The starting design is a minibinder of 79 residues that lays two helices against its target, an archaeal THUMP domain-containing protein, and extends a long, acidic, glycine-rich tail across a neighbouring surface. Every structure and outcome described here is computed, and no binding measurement lies behind any of them.

Target sequence: MLKEWNVVVVAESGSEKQLLESLSEDGDFRRSGFRDVLVGLVPDISDFLEEAESGRYRGLSRVIPVEDTFFVSPDNLIDILKKKIERYIDEIEPGDTFAVRVERRGMKEDISSRVVEREVGGYLYDLIERIHSKKPKVDLKNPDKLIVIEIIGNRCGVGFITREMREKYSVIKVK

Starting binder: DDDDDDDSGGNGNGSNGDDESEEEEIRQEAKALDRFFRKFVGLVEDAIRNGPTPKSREQIRKSYNFVVPLAEILLDLLQ

Modelled complex:
Amino acid sequence: MLKEWNVVVVAESGSEKQLLESLSEDGDFRRSGFRDVLVGLVPDISDFLEEAESGRYRGLSRVIPVEDTFFVSPDNLIDILKKKIERYIDEIEPGDTFAVRVERRGMKEDISSRVVEREVGGYLYDLIERIHSKKPKVDLKNPDKLIVIEIIGNRCGVGFITREMREKYSVIKVK
Amino acid sequence: DDDDDDDSGGNGNGSNGDDESEEEEIRQEAKALDRFFRKFVGLVEDAIRNGPTPKSREQIRKSYNFVVPLAEILLDLLQ
């Protein structure tokens, strides 16, 4: 699997091969080792999202943009994530609602997505409150600012997706 | 609920083809690098032919900024 990626792409059931072939013209895409899940590196995420939204990539179900990828293990995942999400503090303005959403593939016996969401989300909440001297707001359904965490085997990606991006690009879907 | 949808697909970690998999990965990355480097060169040649514009310069910059990390990926695989 590619170690550095800035996008996760999920295929419609049975469409992984077809989707990989069409995506490969516009980026460096690989199978993730998990059914219907591809990882890729594209030159410009906004251009990629425009092409995906236009219907260019047949068999595409959803796209999750990410900004940083790193190695993880069950033992260090939460500690690493706490450090990695600190970059987003300044992006969450007073009055914004935020949420942390985790999708985990692999390590099923060792990692709970809900535990990671709670621990990392709680850490970010406390840190924003401390730094901005104001309690942040959480909206788990439709936040102004969404931090996405994609755990794929022993690699993890973090990204930051605004409400405006999610409204503009219907292909952006998180669980 | 969020644990239920992710453990599908291959069991490559215990594969007898580990050496072949590494060679295939290197070959795939080399092909990706070649493809996108040729695209970069093509953008430069087009700008020379047609006269550079702010748009063509930005396209070249984006292409360059993509080729570099692809080369780094390949170098890491060769070590």

On the binder's first helix, Gln28 and Glu29 engage target Arg30, Ala32 rests on target Asp28, and Phe36 covers target Asp26 and Gly27. On the second, Lys62 forms salt bridges with target Asp44 and Asp47, while Phe66 lies across target Leu41, Val42 and Pro43. Aspartates in the tail pair with target Arg104, Arg114 and Lys175. Each step below modifies the parent, meaning the best design so far, which at first is this one.

The binder first receives glutamate in place of Asp7 and tyrosine in place of Phe36, and its predicted affinity falls. Glu7 settles against target Phe34, which the aspartate only grazes. Tyr36 hydrogen-bonds to the backbone of target Gly27 and reaches Pro43, but gives up the packing on Asp26. Elsewhere, binder Asp3 loses its salt bridge to target Arg104, and binder Lys62 its bridge to target Asp47. These losses may outweigh the new hydrogen bond, and the parent stays.

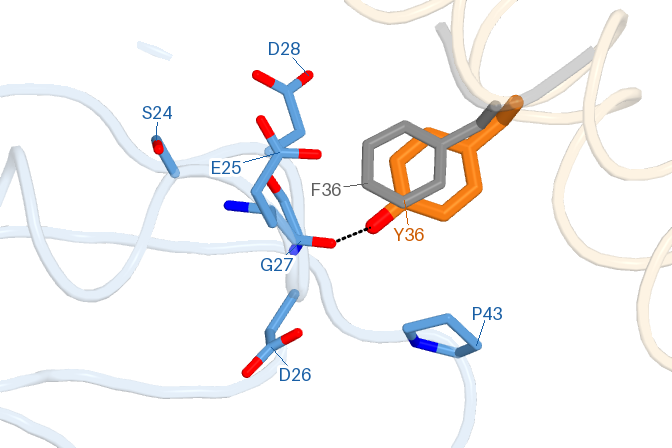
Tyrosine in place of Phe36 near target Asp26, Gly27 and Pro43, with the old side chain gray, the new one orange and target residues blue. Here and below, any dashes link polar atoms that lie close in one sampled model; the discussion ignores those that don't recur across predictions.

The binder with valine in place of Gly10 and methionine in place of Phe36 is predicted to outbind the parent. Val10, like the glycine, only brushes target Gly33, and Met36 covers the same Asp26 and Gly27 as the ring it replaces. The gains lie nearby: binder Lys39 pairs with target Asp26, and binder Phe66 extends onto target Gly27. A flexible methionine may let both helices settle more closely, although its effect cannot be separated from the valine's. Both swaps are carried forward, even though the tail's Asp3 and Asp6 let go of target Arg104.

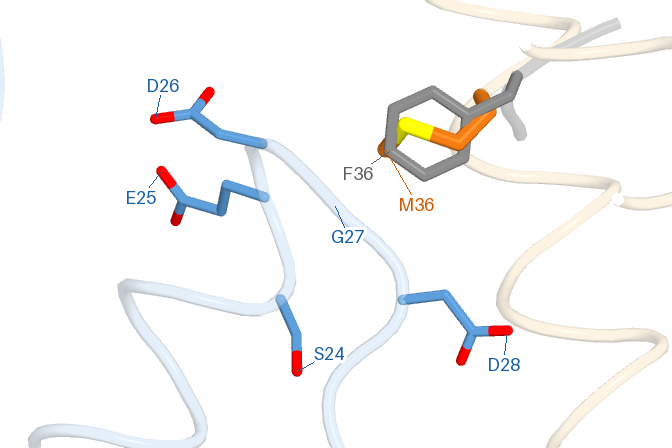
Methionine in place of Phe36 beside target Asp26 and Gly27.

With glutamine in place of Glu29 and phenylalanine in place of Met36, the modelled complex is likely looser than the parent's. Gln29 no longer sets a negative charge beside target Asp28, but it reduces the salt bridge with target Arg30 to a hydrogen bond. Phe36 spreads onto target Glu25, and binder Lys39 trades its pairing with target Asp26 for a backbone hydrogen bond. Binder Leu70 also leaves target Asp28. Fresh contacts with target Lys3 and Glu4 apparently do not compensate, and neither swap is kept.

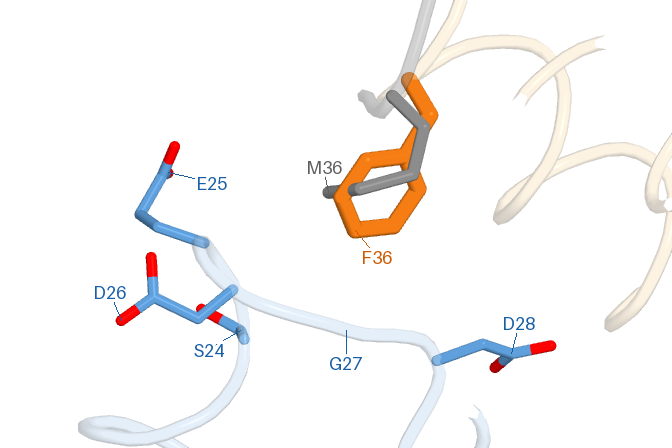
Phenylalanine in place of Met36 beside target Glu25, Asp26 and Gly27.

Computationally, the binder carrying valine in place of Glu29 and isoleucine in place of Lys62 binds far less favorably than the parent. It has no reliable placement on the target, so its contacts cannot be read. In the parent, Glu29 pairs with target Arg30, and Lys62 with target Asp44 and Asp47. Hydrocarbon side chains can do neither job, and removing a charged anchor from each helix at once plausibly explains the collapse. The parent stands.

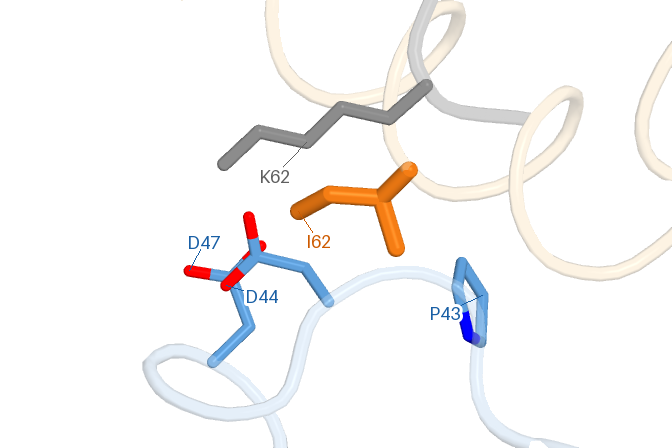
Isoleucine in place of Lys62 near target Asp44 and Asp47, with the variant laid onto the parent's pose.

Aspartate in place of Glu25 and leucine in place of Gln28 together yield a tighter predicted binder. Asp25 stays at the margin, making only glancing contact with target Met1 and Arg30. Leu28 lies against target Arg30, as the glutamine does. An arginine has a hydrocarbon stem beneath its charged tip, so leucine may be a good partner for it while binder Glu29 satisfies the charge. The contacts change too little to confirm this or to divide the credit. Both swaps enter the parent.

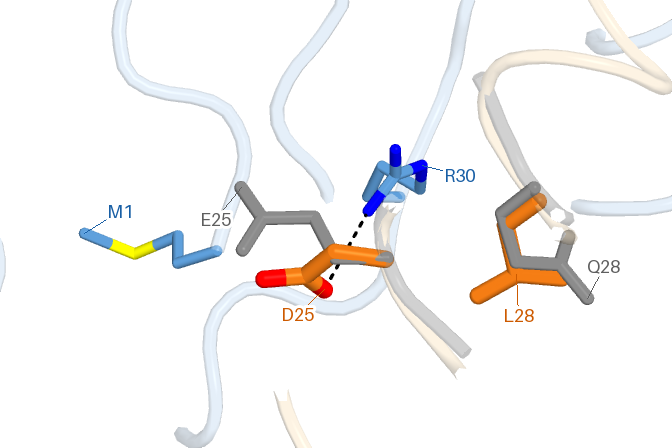
Leucine in place of Gln28 and aspartate in place of Glu25, with target Met1 and Arg30.

With glutamine in place of Leu28 and valine in place of Phe66, interaction with the target is predicted to be strongly disfavored. No dependable pose emerges. Earlier parents dock with glutamine at position 28, so suspicion falls mainly on the valine. Phe66 spans target Gly27, Leu41, Val42 and Pro43, a largely nonpolar patch that a short, branched side chain probably cannot cover. Both swaps are dropped.

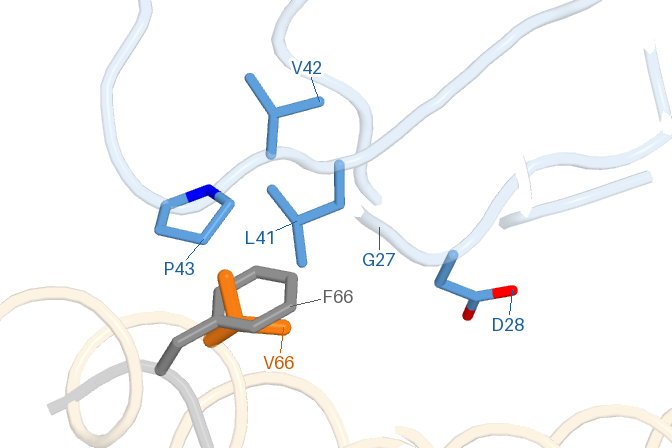
Valine in place of Phe66 near target Gly27, Leu41, Val42 and Pro43.

Proline in place of Gly9 modifies the tail, and the computed affinity holds steady. The glycine skims target Gly33, Phe34 and Arg35, whereas the proline sits against Phe34. Proline stiffens a chain and offers a nonpolar face to an aromatic ring, but neither property brings an evident benefit here. The parent keeps its glycine.

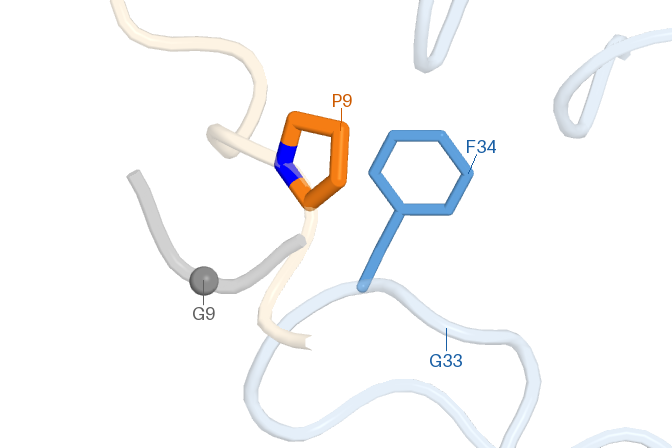
Proline in place of Gly9 near target Gly33 and Phe34, with the parent laid onto the new pose.

The binder with glutamate in place of Asp1 and asparagine in place of Asp7 roughly matches the parent in predicted binding. Glu1 loosens the contact that Asp1 makes with target Arg114. Asp7 hydrogen-bonds to the backbone of target Gly106, while Asn7 bonds instead to the backbone of target Arg35 and lies against Phe34 and Arg35. The tail seems to exchange one foothold for another of similar worth, and the parent is unchanged.

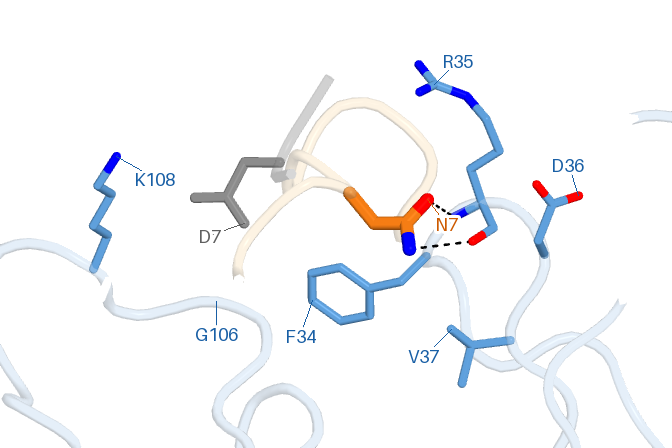
Asparagine in place of Asp7 among target Phe34, Arg35 and Gly106.

The complex bearing alanine in place of Asp7 and isoleucine in place of Leu28 is predicted to be far looser than the parent's. The binder finds no convincing position on the target. Alanine cannot make the side-chain hydrogen bond that Asp7 offers target Gly106. Isoleucine branches closer to the backbone than leucine, which may suit both the helix and the fit against target Arg30 less well. Either swap could be responsible, and neither is kept.

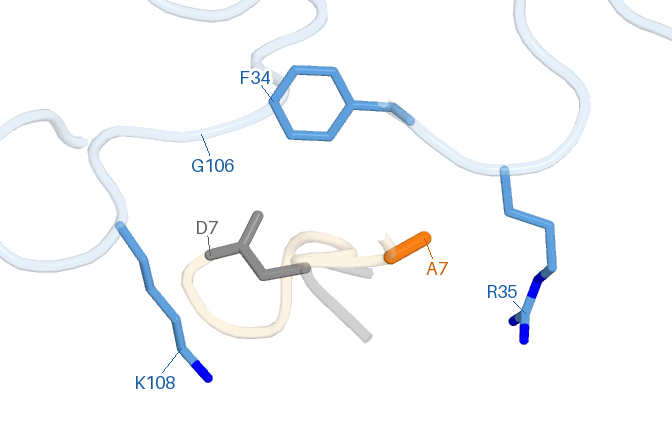
Alanine in place of Asp7 near target Phe34, Arg35 and Gly106.

In the computation, the binder carrying glutamate in place of Asp6 and aspartate in place of Glu29 compares very unfavorably with the parent. Its docking is too uncertain to interpret, although both swaps preserve charge. Asp6 has no stable partner in the parent, which makes position 29 the likelier cause. Aspartate is one carbon shorter than glutamate and may fail to reach target Arg30 while still lying near the negative charge of target Asp28. The parent is retained.

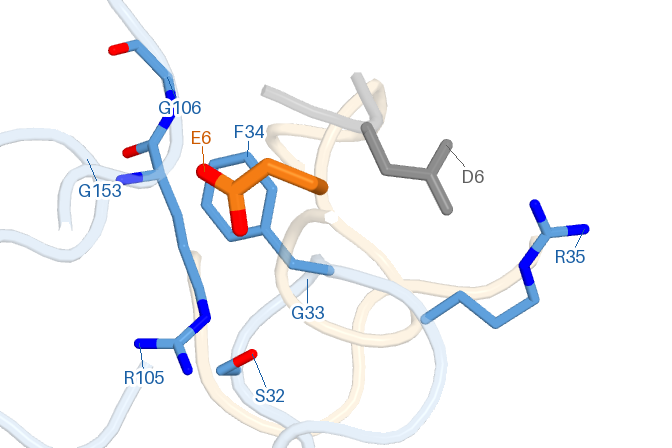
Glutamate in place of Asp6 near target Phe34, Arg35 and Arg105, with the variant laid onto the parent's pose.

Arginine in place of Pro69 yields a binder predicted to hold the target more tightly. The proline makes no lasting contact, whereas the long, positive arginine reaches from the second helix to form a salt bridge with target Glu4. Removing a proline may also help the helix, since proline cannot donate a backbone hydrogen bond. This swap is made alone, so the gain belongs to it, and it joins the parent.

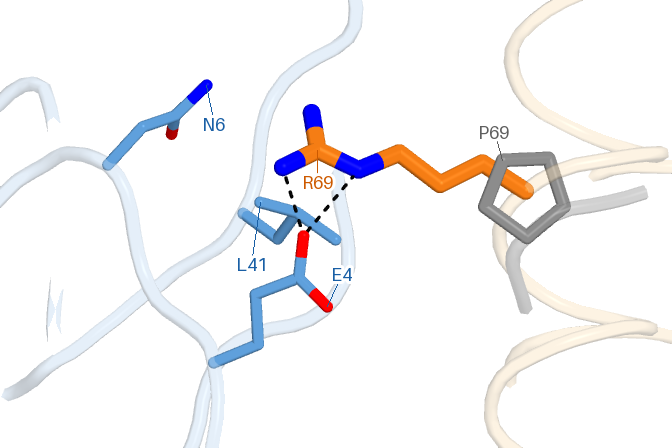
Arginine in place of Pro69 with target Glu4, Asn6 and Leu41.

With proline in place of Asp5 and asparagine in place of Asp6, the modelled interaction is essentially unaffected. Pro5 forfeits the aspartate's salt bridge to target Arg104. Asn6, replacing a residue that only grazes target Arg104 and Arg105, hydrogen-bonds to the backbone of target Arg35 and rests on Val37. Loss and gain may cancel, or these tail contacts may simply count for little. The parent stays.

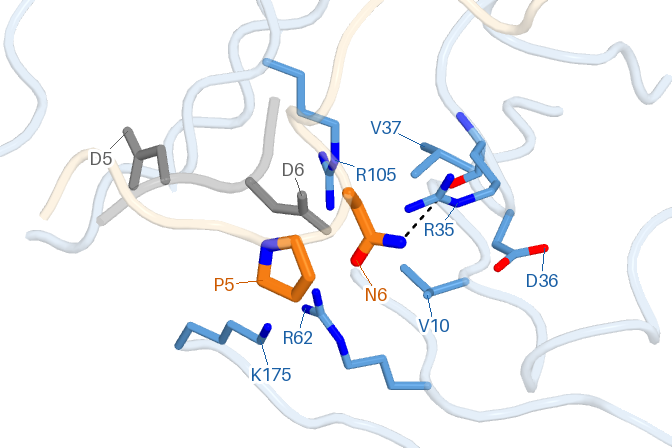
Asparagine in place of Asp6 and proline in place of Asp5, with target Arg35, Val37 and Arg105.

The binder next takes glutamate in place of Lys62 and tryptophan in place of Arg69, and its predicted affinity falls sharply. No trustworthy pose remains. Glu62 would bring a negative charge to target Asp44 and Asp47, turning attraction into repulsion, and Trp69 cannot form a salt bridge with target Glu4. The second helix probably needs positive charge to face this acidic surface, though the separate costs are unknown. Both swaps are discarded.

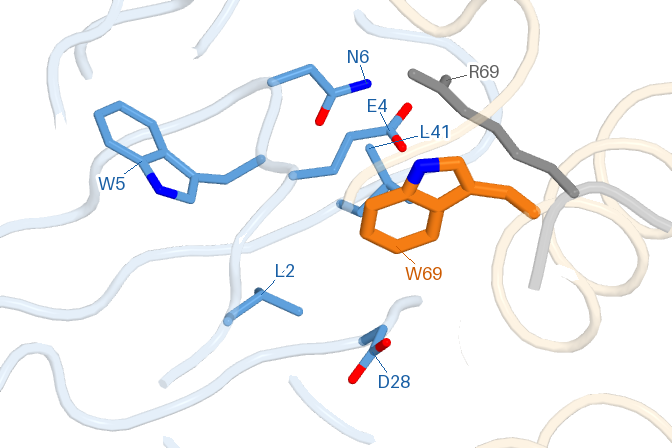
Tryptophan in place of Arg69 near target Glu4 and Leu41, with the variant laid onto the parent's pose.

The binder with isoleucine in place of Ser8 is predicted to bind about as well as the parent. Both residues make only slight contact with target Arg35. Added nonpolar bulk presumably earns little when it finds no surface to bury against, so the serine remains.

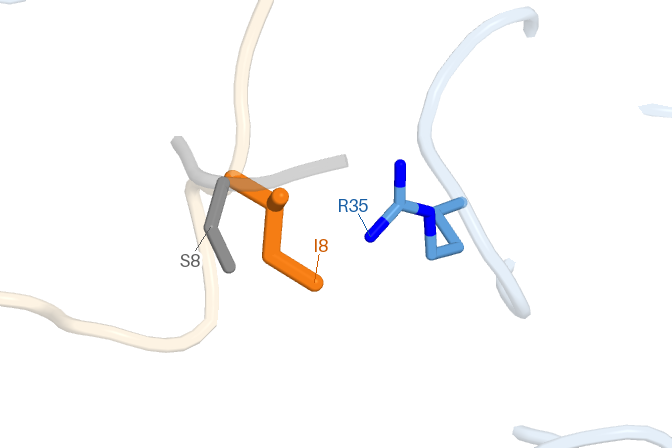
Isoleucine in place of Ser8 near target Arg35.

With aspartate in place of Asn11, the computed complex is likely no different in strength from the parent's. Asn11 lies against target Arg35, but the aspartate keeps no consistent contact, despite a charge that could attract the arginine. The asparagine's contact appears dispensable, and the parent is left as it is.

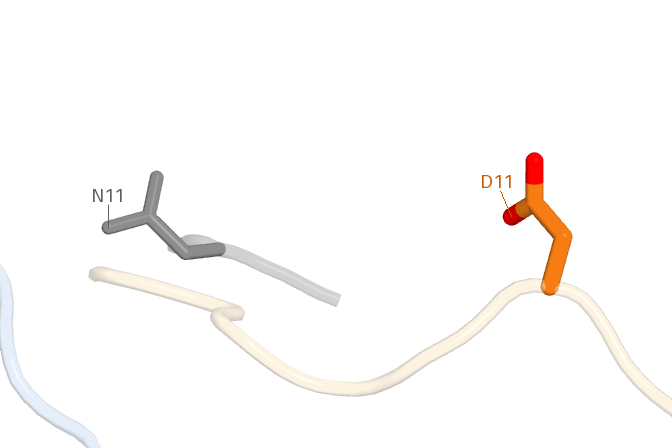
Aspartate in place of Asn11, with the parent laid onto the new pose and no target residue close enough to be drawn.

The best design overall is this parent, which carries Val10, Asp25, Leu28, Met36 and Arg69. It is predicted to bind far better than the starting design, and its interface is modelled with confidence.

Final binder: DDDDDDDSGVNGNGSNGDDESEEEDIRLEAKALDRMFRKFVGLVEDAIRNGPTPKSREQIRKSYNFVVRLAEILLDLLQ

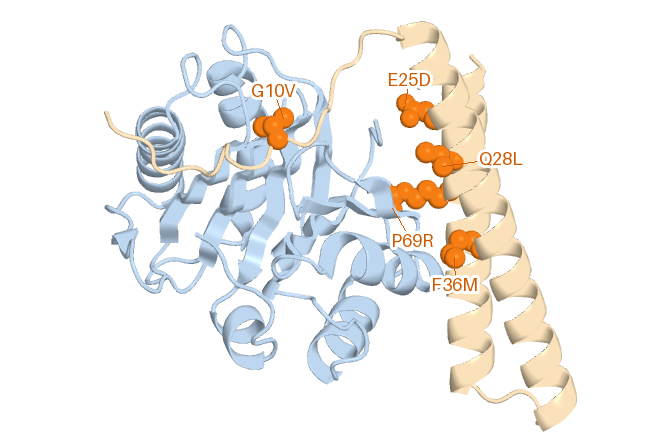
The whole final complex, with the target pale blue, the binder pale orange and the side chains that differ from the start as orange spheres.

The predictions favor a binder whose helices carry the interface, with nonpolar packing bordered by matched charges. On the first helix, they favor glutamate at position 29 and leucine at 28 against target Arg30, and methionine at 36 over target Asp26 and Gly27, with Lys39 pairing with that aspartate. On the second, they favor a broad nonpolar side chain such as phenylalanine at 66 over target Leu41 to Pro43, lysine at 62 for target Asp44 and Asp47, and arginine at 69 for target Glu4. Of these preferences, only Arg69 rests on a swap made alone.

The designs predicted to bind worse suggest what to avoid: shortening or neutralizing binder Glu29, removing or reversing the positive charges on the second helix, shrinking Phe66, and possibly placing isoleucine at 28 or an aromatic ring at 36. Swaps confined to the tail rearrange its contacts with little predicted effect, so the more promising place to work is where the helices meet the target.